Target, ATP synthase subunit delta from Mesomycoplasma hyopneumoniae: MYLYKKNYYGYAESLLDISISENNVEKYINDCFFILSIIQNNQVLILLFKSHFVGKQEKFNIIDKIFSAKIEKILVNFLKVIAKNNLFLHYKQILLKYIKLANSHLSQTWGEIETAFPISSVMTSSFESILSKKLGKKVHLRHKINSKLISGIRIIVDNQIFENSLFSELKLLKQNLKKHLITKNDL

Starting design, an 88-residue minibinder: MKKLKKLAKEAIKNGGIDPELLEIIVDVFSKKLEKDPPDTLEDAKAMLEFWEILYAIAENNPDKVSPEIIDQIKKAIKKLRKEIKKLQ

In silico complex, binder last:
Amino acid sequence: MYLYKKNYYGYAESLLDISISENNVEKYINDCFFILSIIQNNQVLILLFKSHFVGKQEKFNIIDKIFSAKIEKILVNFLKVIAKNNLFLHYKQILLKYIKLANSHLSQTWGEIETAFPISSVMTSSFESILSKKLGKKVHLRHKINSKLISGIRIIVDNQIFENSLFSELKLLKQNLKKHLITKNDL
Amino acid sequence: MKKLKKLAKEAIKNGGIDPELLEIIVDVFSKKLEKDPPDTLEDAKAMLEFWEILYAIAENNPDKVSPEIIDQIKKAIKKLRKEIKKLQ
């Protein structure tokens, strides 16, 4: 596991350095969420990129066809590097690490909420408020509809992914924060 | 191999694939199979397993996958089974 843990931090830190030097950190955050969404909703891609019988050129061709017109070129090259080095199983951990580092750099937290159904801006704001109190910093949620989402709701924020139990967990979090805020209303 | 089969079972069970993405995958690997067919039994069996997983995913999404794509997958499977017999 030596190589595994070092490659995590190194790749995400390199992406952060590049995105800062380009003054483009927010675009890279959005692109990371796009990559996460595509692969999570099409898990055959994980199968393909992990396979040893699939040549590097075929992996690169697929990465180009899916992503090259839609994300920053550096991120396309990054995906090719992790596919080439047999690190694609860890794509999620690397991208979530980047998002965490980038959010810390911007002194805020960007997250994404996927739903199988439309939700109001009021409901999105309620989720933002609950998560902001839990995380101790301002949370911005980008909403995306995914009709294929079996769980109905998926949230990615601050290196965490919530599925299937989100409604119950947010209800419990809201209750706990409400108790804390009433007691700490003496702020 | 074992982790790959587990992920394939989850992909089949969850039933989700973007038809446009499946079309890209089938196109890329059909061209690979025509240009550079496997020359070892191990590679041929691994490629066959991959194509059989694609077939199972396509079957679980009949309203999203065109008959033409299903036929391309079937042709690839047939070709690989033939190649495996040659290599045995």

The site on the target was largely helical. It combined nonpolar residues (I38, V44, L45, L47, L48, F53, V54, I62, I66) with polar and charged ones, including N42, Q43, K50, E58 and K65. All structures and binding effects described here were model predictions, and experiments might show something different. Each variant was compared with the parent sequence, meaning the best design up to that point.

K32H changed a lysine in helix 2 of the starting binder, which had no reliable placement on the target and thus no assignable contacts. In terms of predicted binding, the mutation made the binder inferior to the parent sequence, and it was dropped. The variant also lacked a reliable placement, so contacts could not explain the decline.

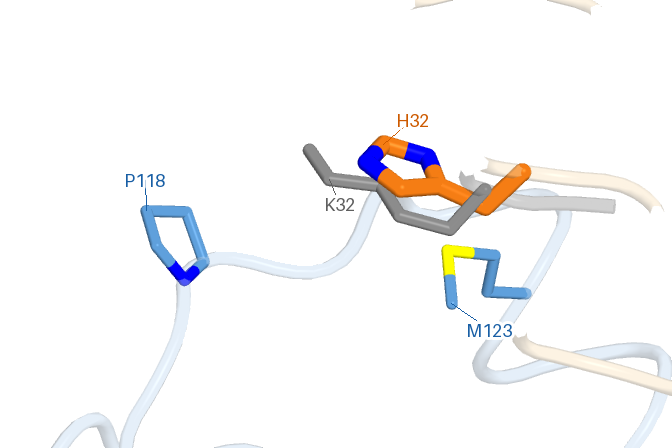
K32H near target P118 and M123, with the old binder overlaid on the new pose, the old side chain in gray, the new in orange and target residues in blue. In every panel, a dashed line is a polar contact in that particular model; the text counts only contacts that most of the models share.

N14Q lengthened an amide side chain in binder helix 1, again with no known contacts. The variant was predicted to bind about as well as the parent sequence and was not kept. Its position on the target remained uncertain.

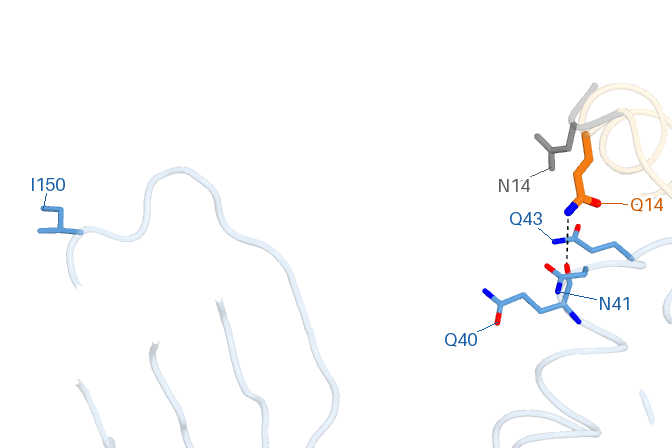
N14Q with target Q40, N41, Q43 and I150.

L54E placed an acid in binder helix 3, at a leucine with no established target partner. By the model's account, it was a loss for binding and was discarded. No dependable binding mode emerged. A charge may have disturbed packing between the binder's helices, but this was conjecture.

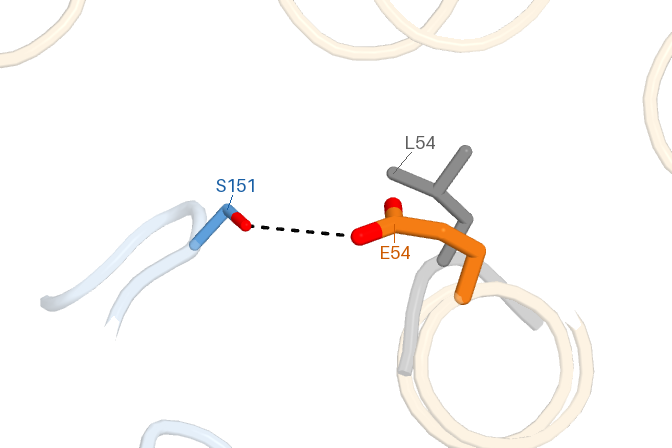
L54E near target S151, with the old binder overlaid on the new pose.

K32R returned to the helix 2 lysine, still without assigned contacts. Versus the parent sequence, this variant was predicted to be the weaker binder, and lysine was retained. The complex stayed poorly defined. As arginine and histidine both fared worse, positive charge alone seemed insufficient to account for the preference.

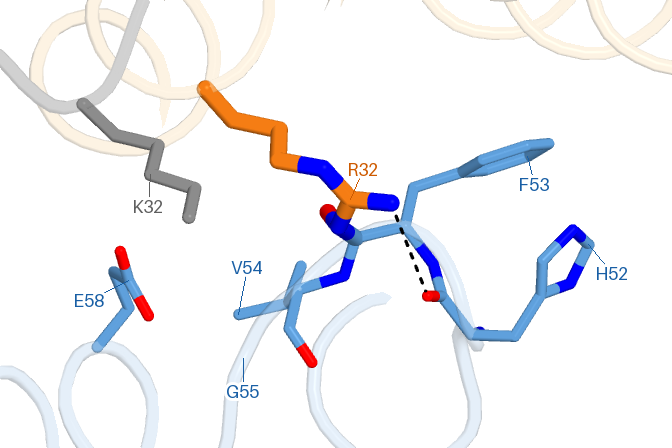
K32R with target H52, F53, V54, G55 and E58.

L7E replaced a helix 1 leucine that likewise had no defined contacts. Introducing it increased the binder's predicted affinity, and the variant became the parent sequence. The binder now adopted a defined position, with its E7 lying against target L47 and forming a salt bridge to target K50. Glutamate probably suited this spot because its methylene groups could cover the leucine while its carboxylate reached the lysine.

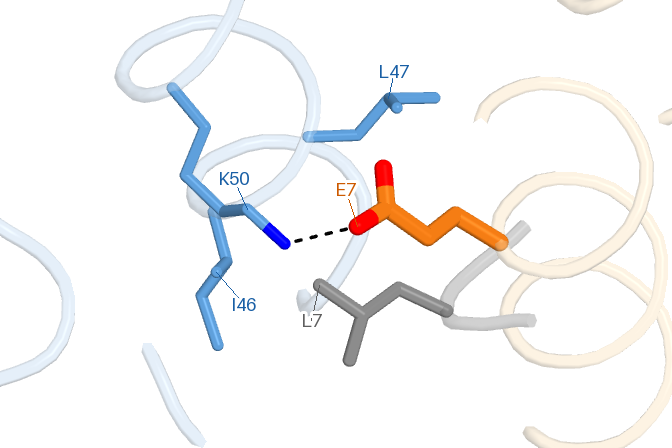
L7E with target I46, L47 and K50.

A11V enlarged a helix 1 alanine that made no persistent contact with the target. For modelled binding, the mutation made the binder superior to the parent sequence, and it was carried forward. Binder V11 packed against target Q43, V44 and L47, suggesting that its extra methyl groups filled space alanine could not reach. The gain came despite lost contacts between binder I17 and target V44, and between binder V28 and target N61.

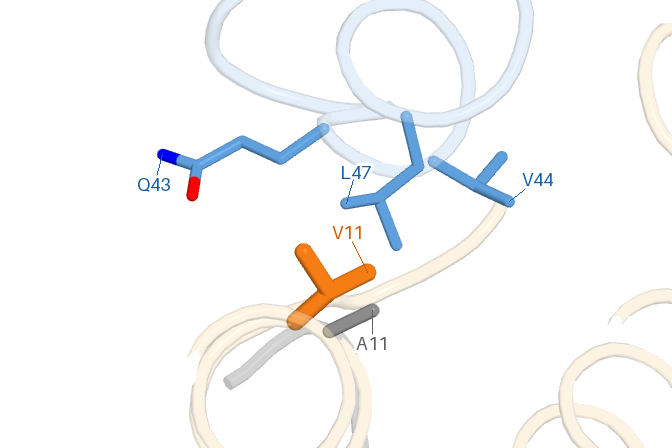
A11V with target Q43, V44 and L47.

F29D substituted aspartate for a helix 2 phenylalanine that rested on target L48 and V54. The variant was predicted to bind far worse and was rejected. It could no longer be placed reliably on the target. The likely cause was the exchange of a broad aromatic surface for a short, charged group that was costly to bury against nonpolar residues.

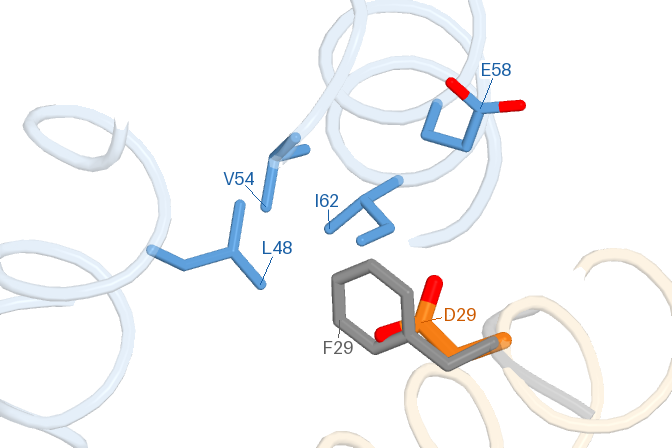
F29D with target L48, V54, E58 and I62, with the variant overlaid on the earlier design's pose.

I24Q altered a helix 2 isoleucine that lay against target K65. In the predictions, it was a large loss for binding, and isoleucine stayed. The defined binding mode disappeared. Although lysine ends in a charge, its stem is hydrocarbon, and isoleucine probably covered that stem and the neighboring target I66 better than a polar amide could.

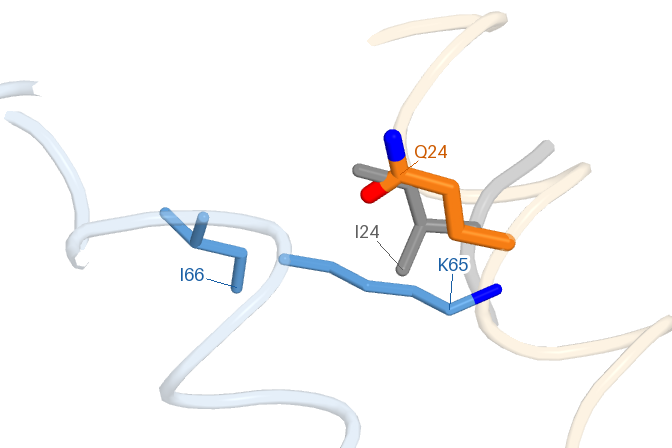
I24Q with target K65 and I66.

I57H introduced an imidazole in helix 3, where the isoleucine had packed against target V44. Relative to the parent sequence, the variant was expected to be a much weaker binder and was set aside. Binder H57 made no lasting target contact, although binder I17 regained its contact with target V44. A flat, polar ring was presumably a poor partner for the valine's methyl groups.

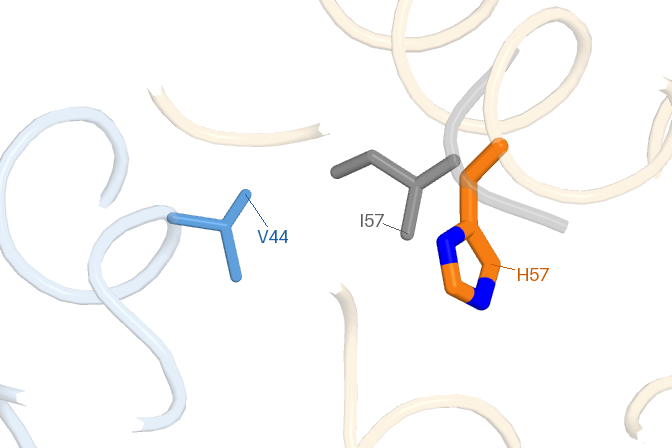
I57H with target V44.

I53S shortened a helix 3 isoleucine that only grazed target V44 and L47. The mutation sharply decreased predicted affinity and was not adopted. The variant had no trustworthy placement on the target. Such light contacts hardly explained so large an effect; the isoleucine may instead have supported the binder's own packing just behind the interface.

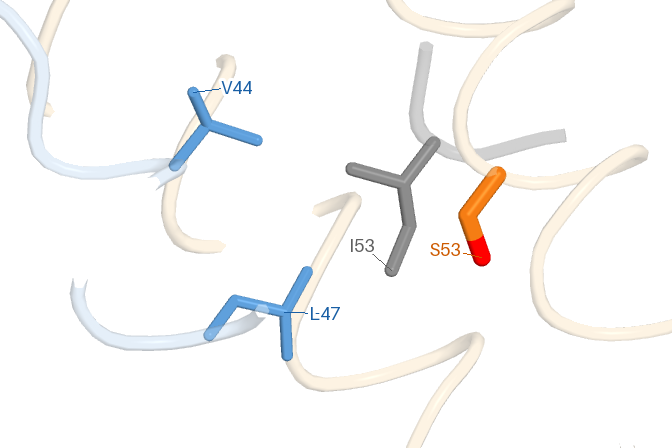
I53S with target V44 and L47.

I57L exchanged the isoleucine resting on target V44 for its isomer. In terms of computed binding, this made the binder superior to the parent sequence, which it replaced. Binder L57 packed on the same valine, so no new partner explained the gain. Taken with I57H, the result suggested a need for an aliphatic side chain, with leucine's shape or greater helix propensity offering a further advantage.

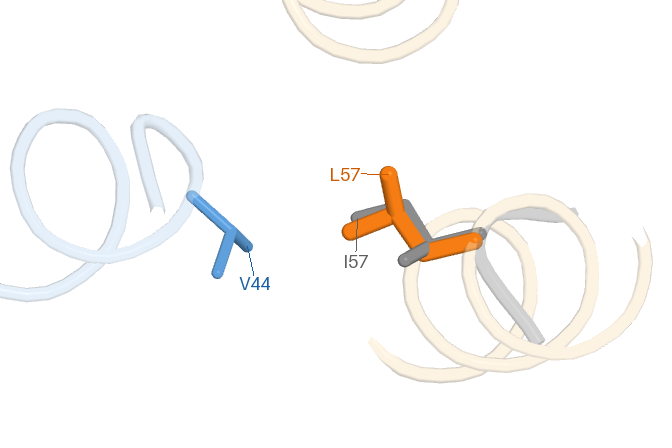
I57L with target V44, with the old binder overlaid on the new pose.

I17F put an aromatic ring in a binder loop, where the isoleucine brushed target N41, N42 and V44. The variant was predicted to bind much more weakly and was discarded. Binder F17 made only glancing contacts with target N41, N42 and K148, and no longer reached V44. The ring may have been too bulky for the loop, though the small contact changes left the reason uncertain.

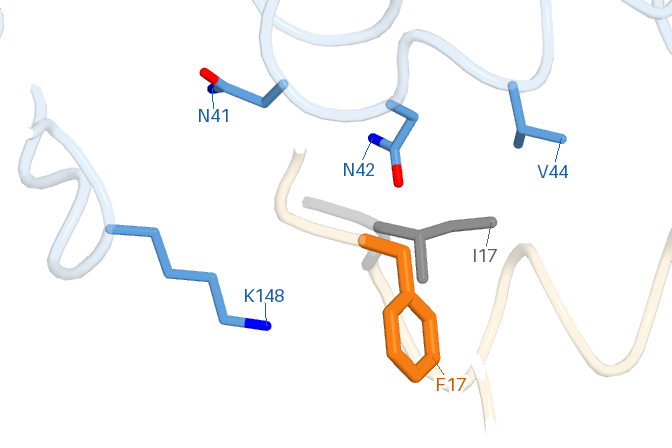
I17F with target N41, N42, V44 and K148.

L21I moved the branch point of a helix 2 side chain that packed against target N42, L45 and I66. The model indicated a gain for binding, and the mutation joined the parent sequence. Binder I21 kept all three partners. In addition, binder I17 and D18 now packed against target N42, and D18 formed a hydrogen bond to it. The altered shape probably let the adjacent loop settle closer to the target.

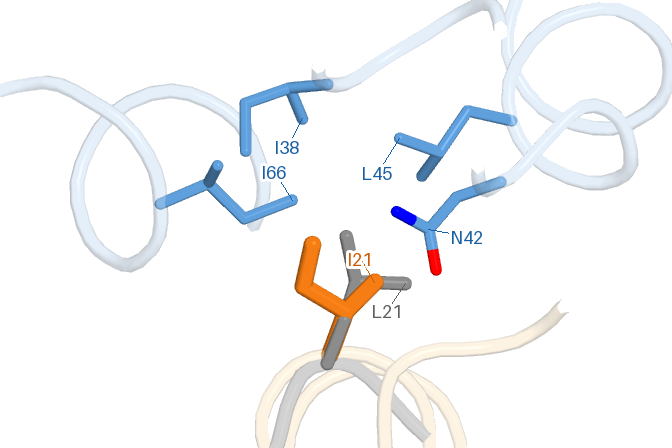
L21I with target I38, N42, L45 and I66.

L4E added a charge early in helix 1, at a leucine that only skimmed target L47. Versus the parent sequence, the variant was predicted to be about an equally good binder, and leucine was kept. Binder E4 had no sustained target contact. The leucine's light touch apparently contributed little, and this glutamate, unlike binder E7, found no charged partner.

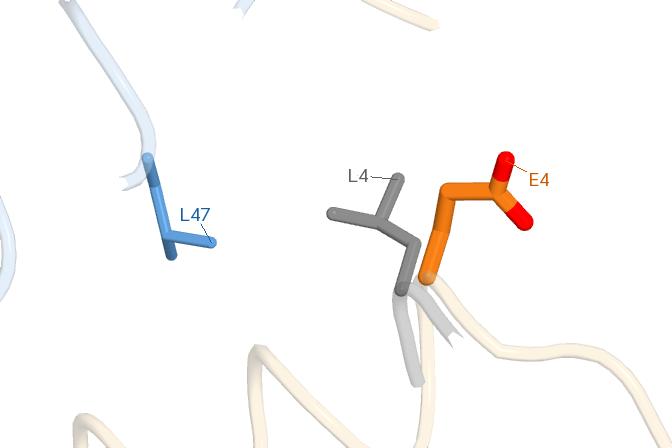
L4E with target L47.

E42D shortened a helix 3 glutamate that had no stable contact with the target. Introducing it left predicted affinity essentially unchanged, so the parent sequence stood. The aspartate made no stable contact either, consistent with a conservative change at an exposed position.

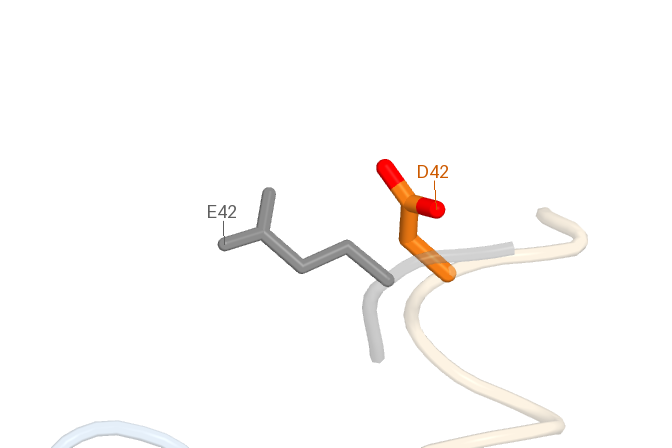
E42D, with no target residue close enough to be drawn.

A46G removed the methyl group of a helix 3 alanine that packed against target F53. For predicted binding, the mutation made the binder superior to the parent sequence, and it was retained. Binder G46 only grazed target F53, but binder E42 now packed against that ring. Binder F50 traded its contacts with target V44 and F53 for contacts with L47 and S51. Losing the methyl group may have allowed helix 3 to reseat, outweighing glycine's usual cost to helix stability.

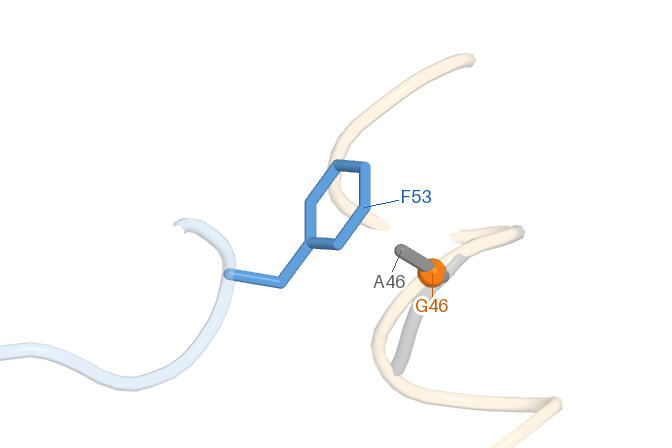
A46G with target F53, with the old binder overlaid on the new pose.

The best design overall carried L7E, A11V, L21I, A46G and I57L. It was predicted to bind far better than the starting design, through a confidently modelled interface.

Final sequence: MKKLKKEAKEVIKNGGIDPEILEIIVDVFSKKLEKDPPDTLEDAKGMLEFWEILYALAENNPDKVSPEIIDQIKKAIKKLRKEIKKLQ

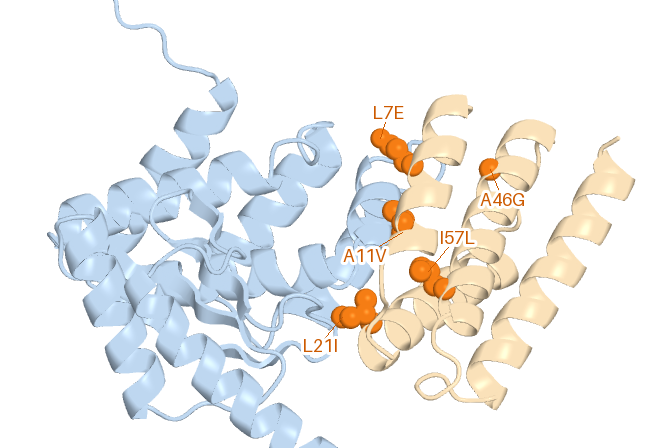
The final complex, with the target in pale blue, the binder in pale orange and side chains that differ from the start as orange spheres.

Overall, the predictions favored nonpolar coverage of the target's hydrophobic surface. They favored valine at binder position 11 against target V44 and L47, leucine at 57 against V44, phenylalanine at 29 against L48 and V54, and isoleucine at 21 and 24 against L45, I62, I66 and K65. Binder I25, V28 and F50 extended this surface but were not varied. Near target F53, glycine was preferred to alanine at binder position 46.

Polar contacts complemented this packing, notably the salt bridge from binder E7 to target K50. The final model also paired binder D27 with target K65 and binder D18 with target N42, although neither binder residue was mutated. Binder K31 and K64 lay near the like charges of target K65 and K148, respectively, with untested consequences.

The predictions argued most strongly against the polar or charged replacements tried at binder positions 24, 29, 53 and 57, and against phenylalanine at 17. They also disfavored glutamate at 54 and histidine or arginine at 32, but only in the poorly placed starting design. What this target appeared to want was a closely fitted hydrophobic face, with acidic side chains placed where they could reach a target lysine or asparagine.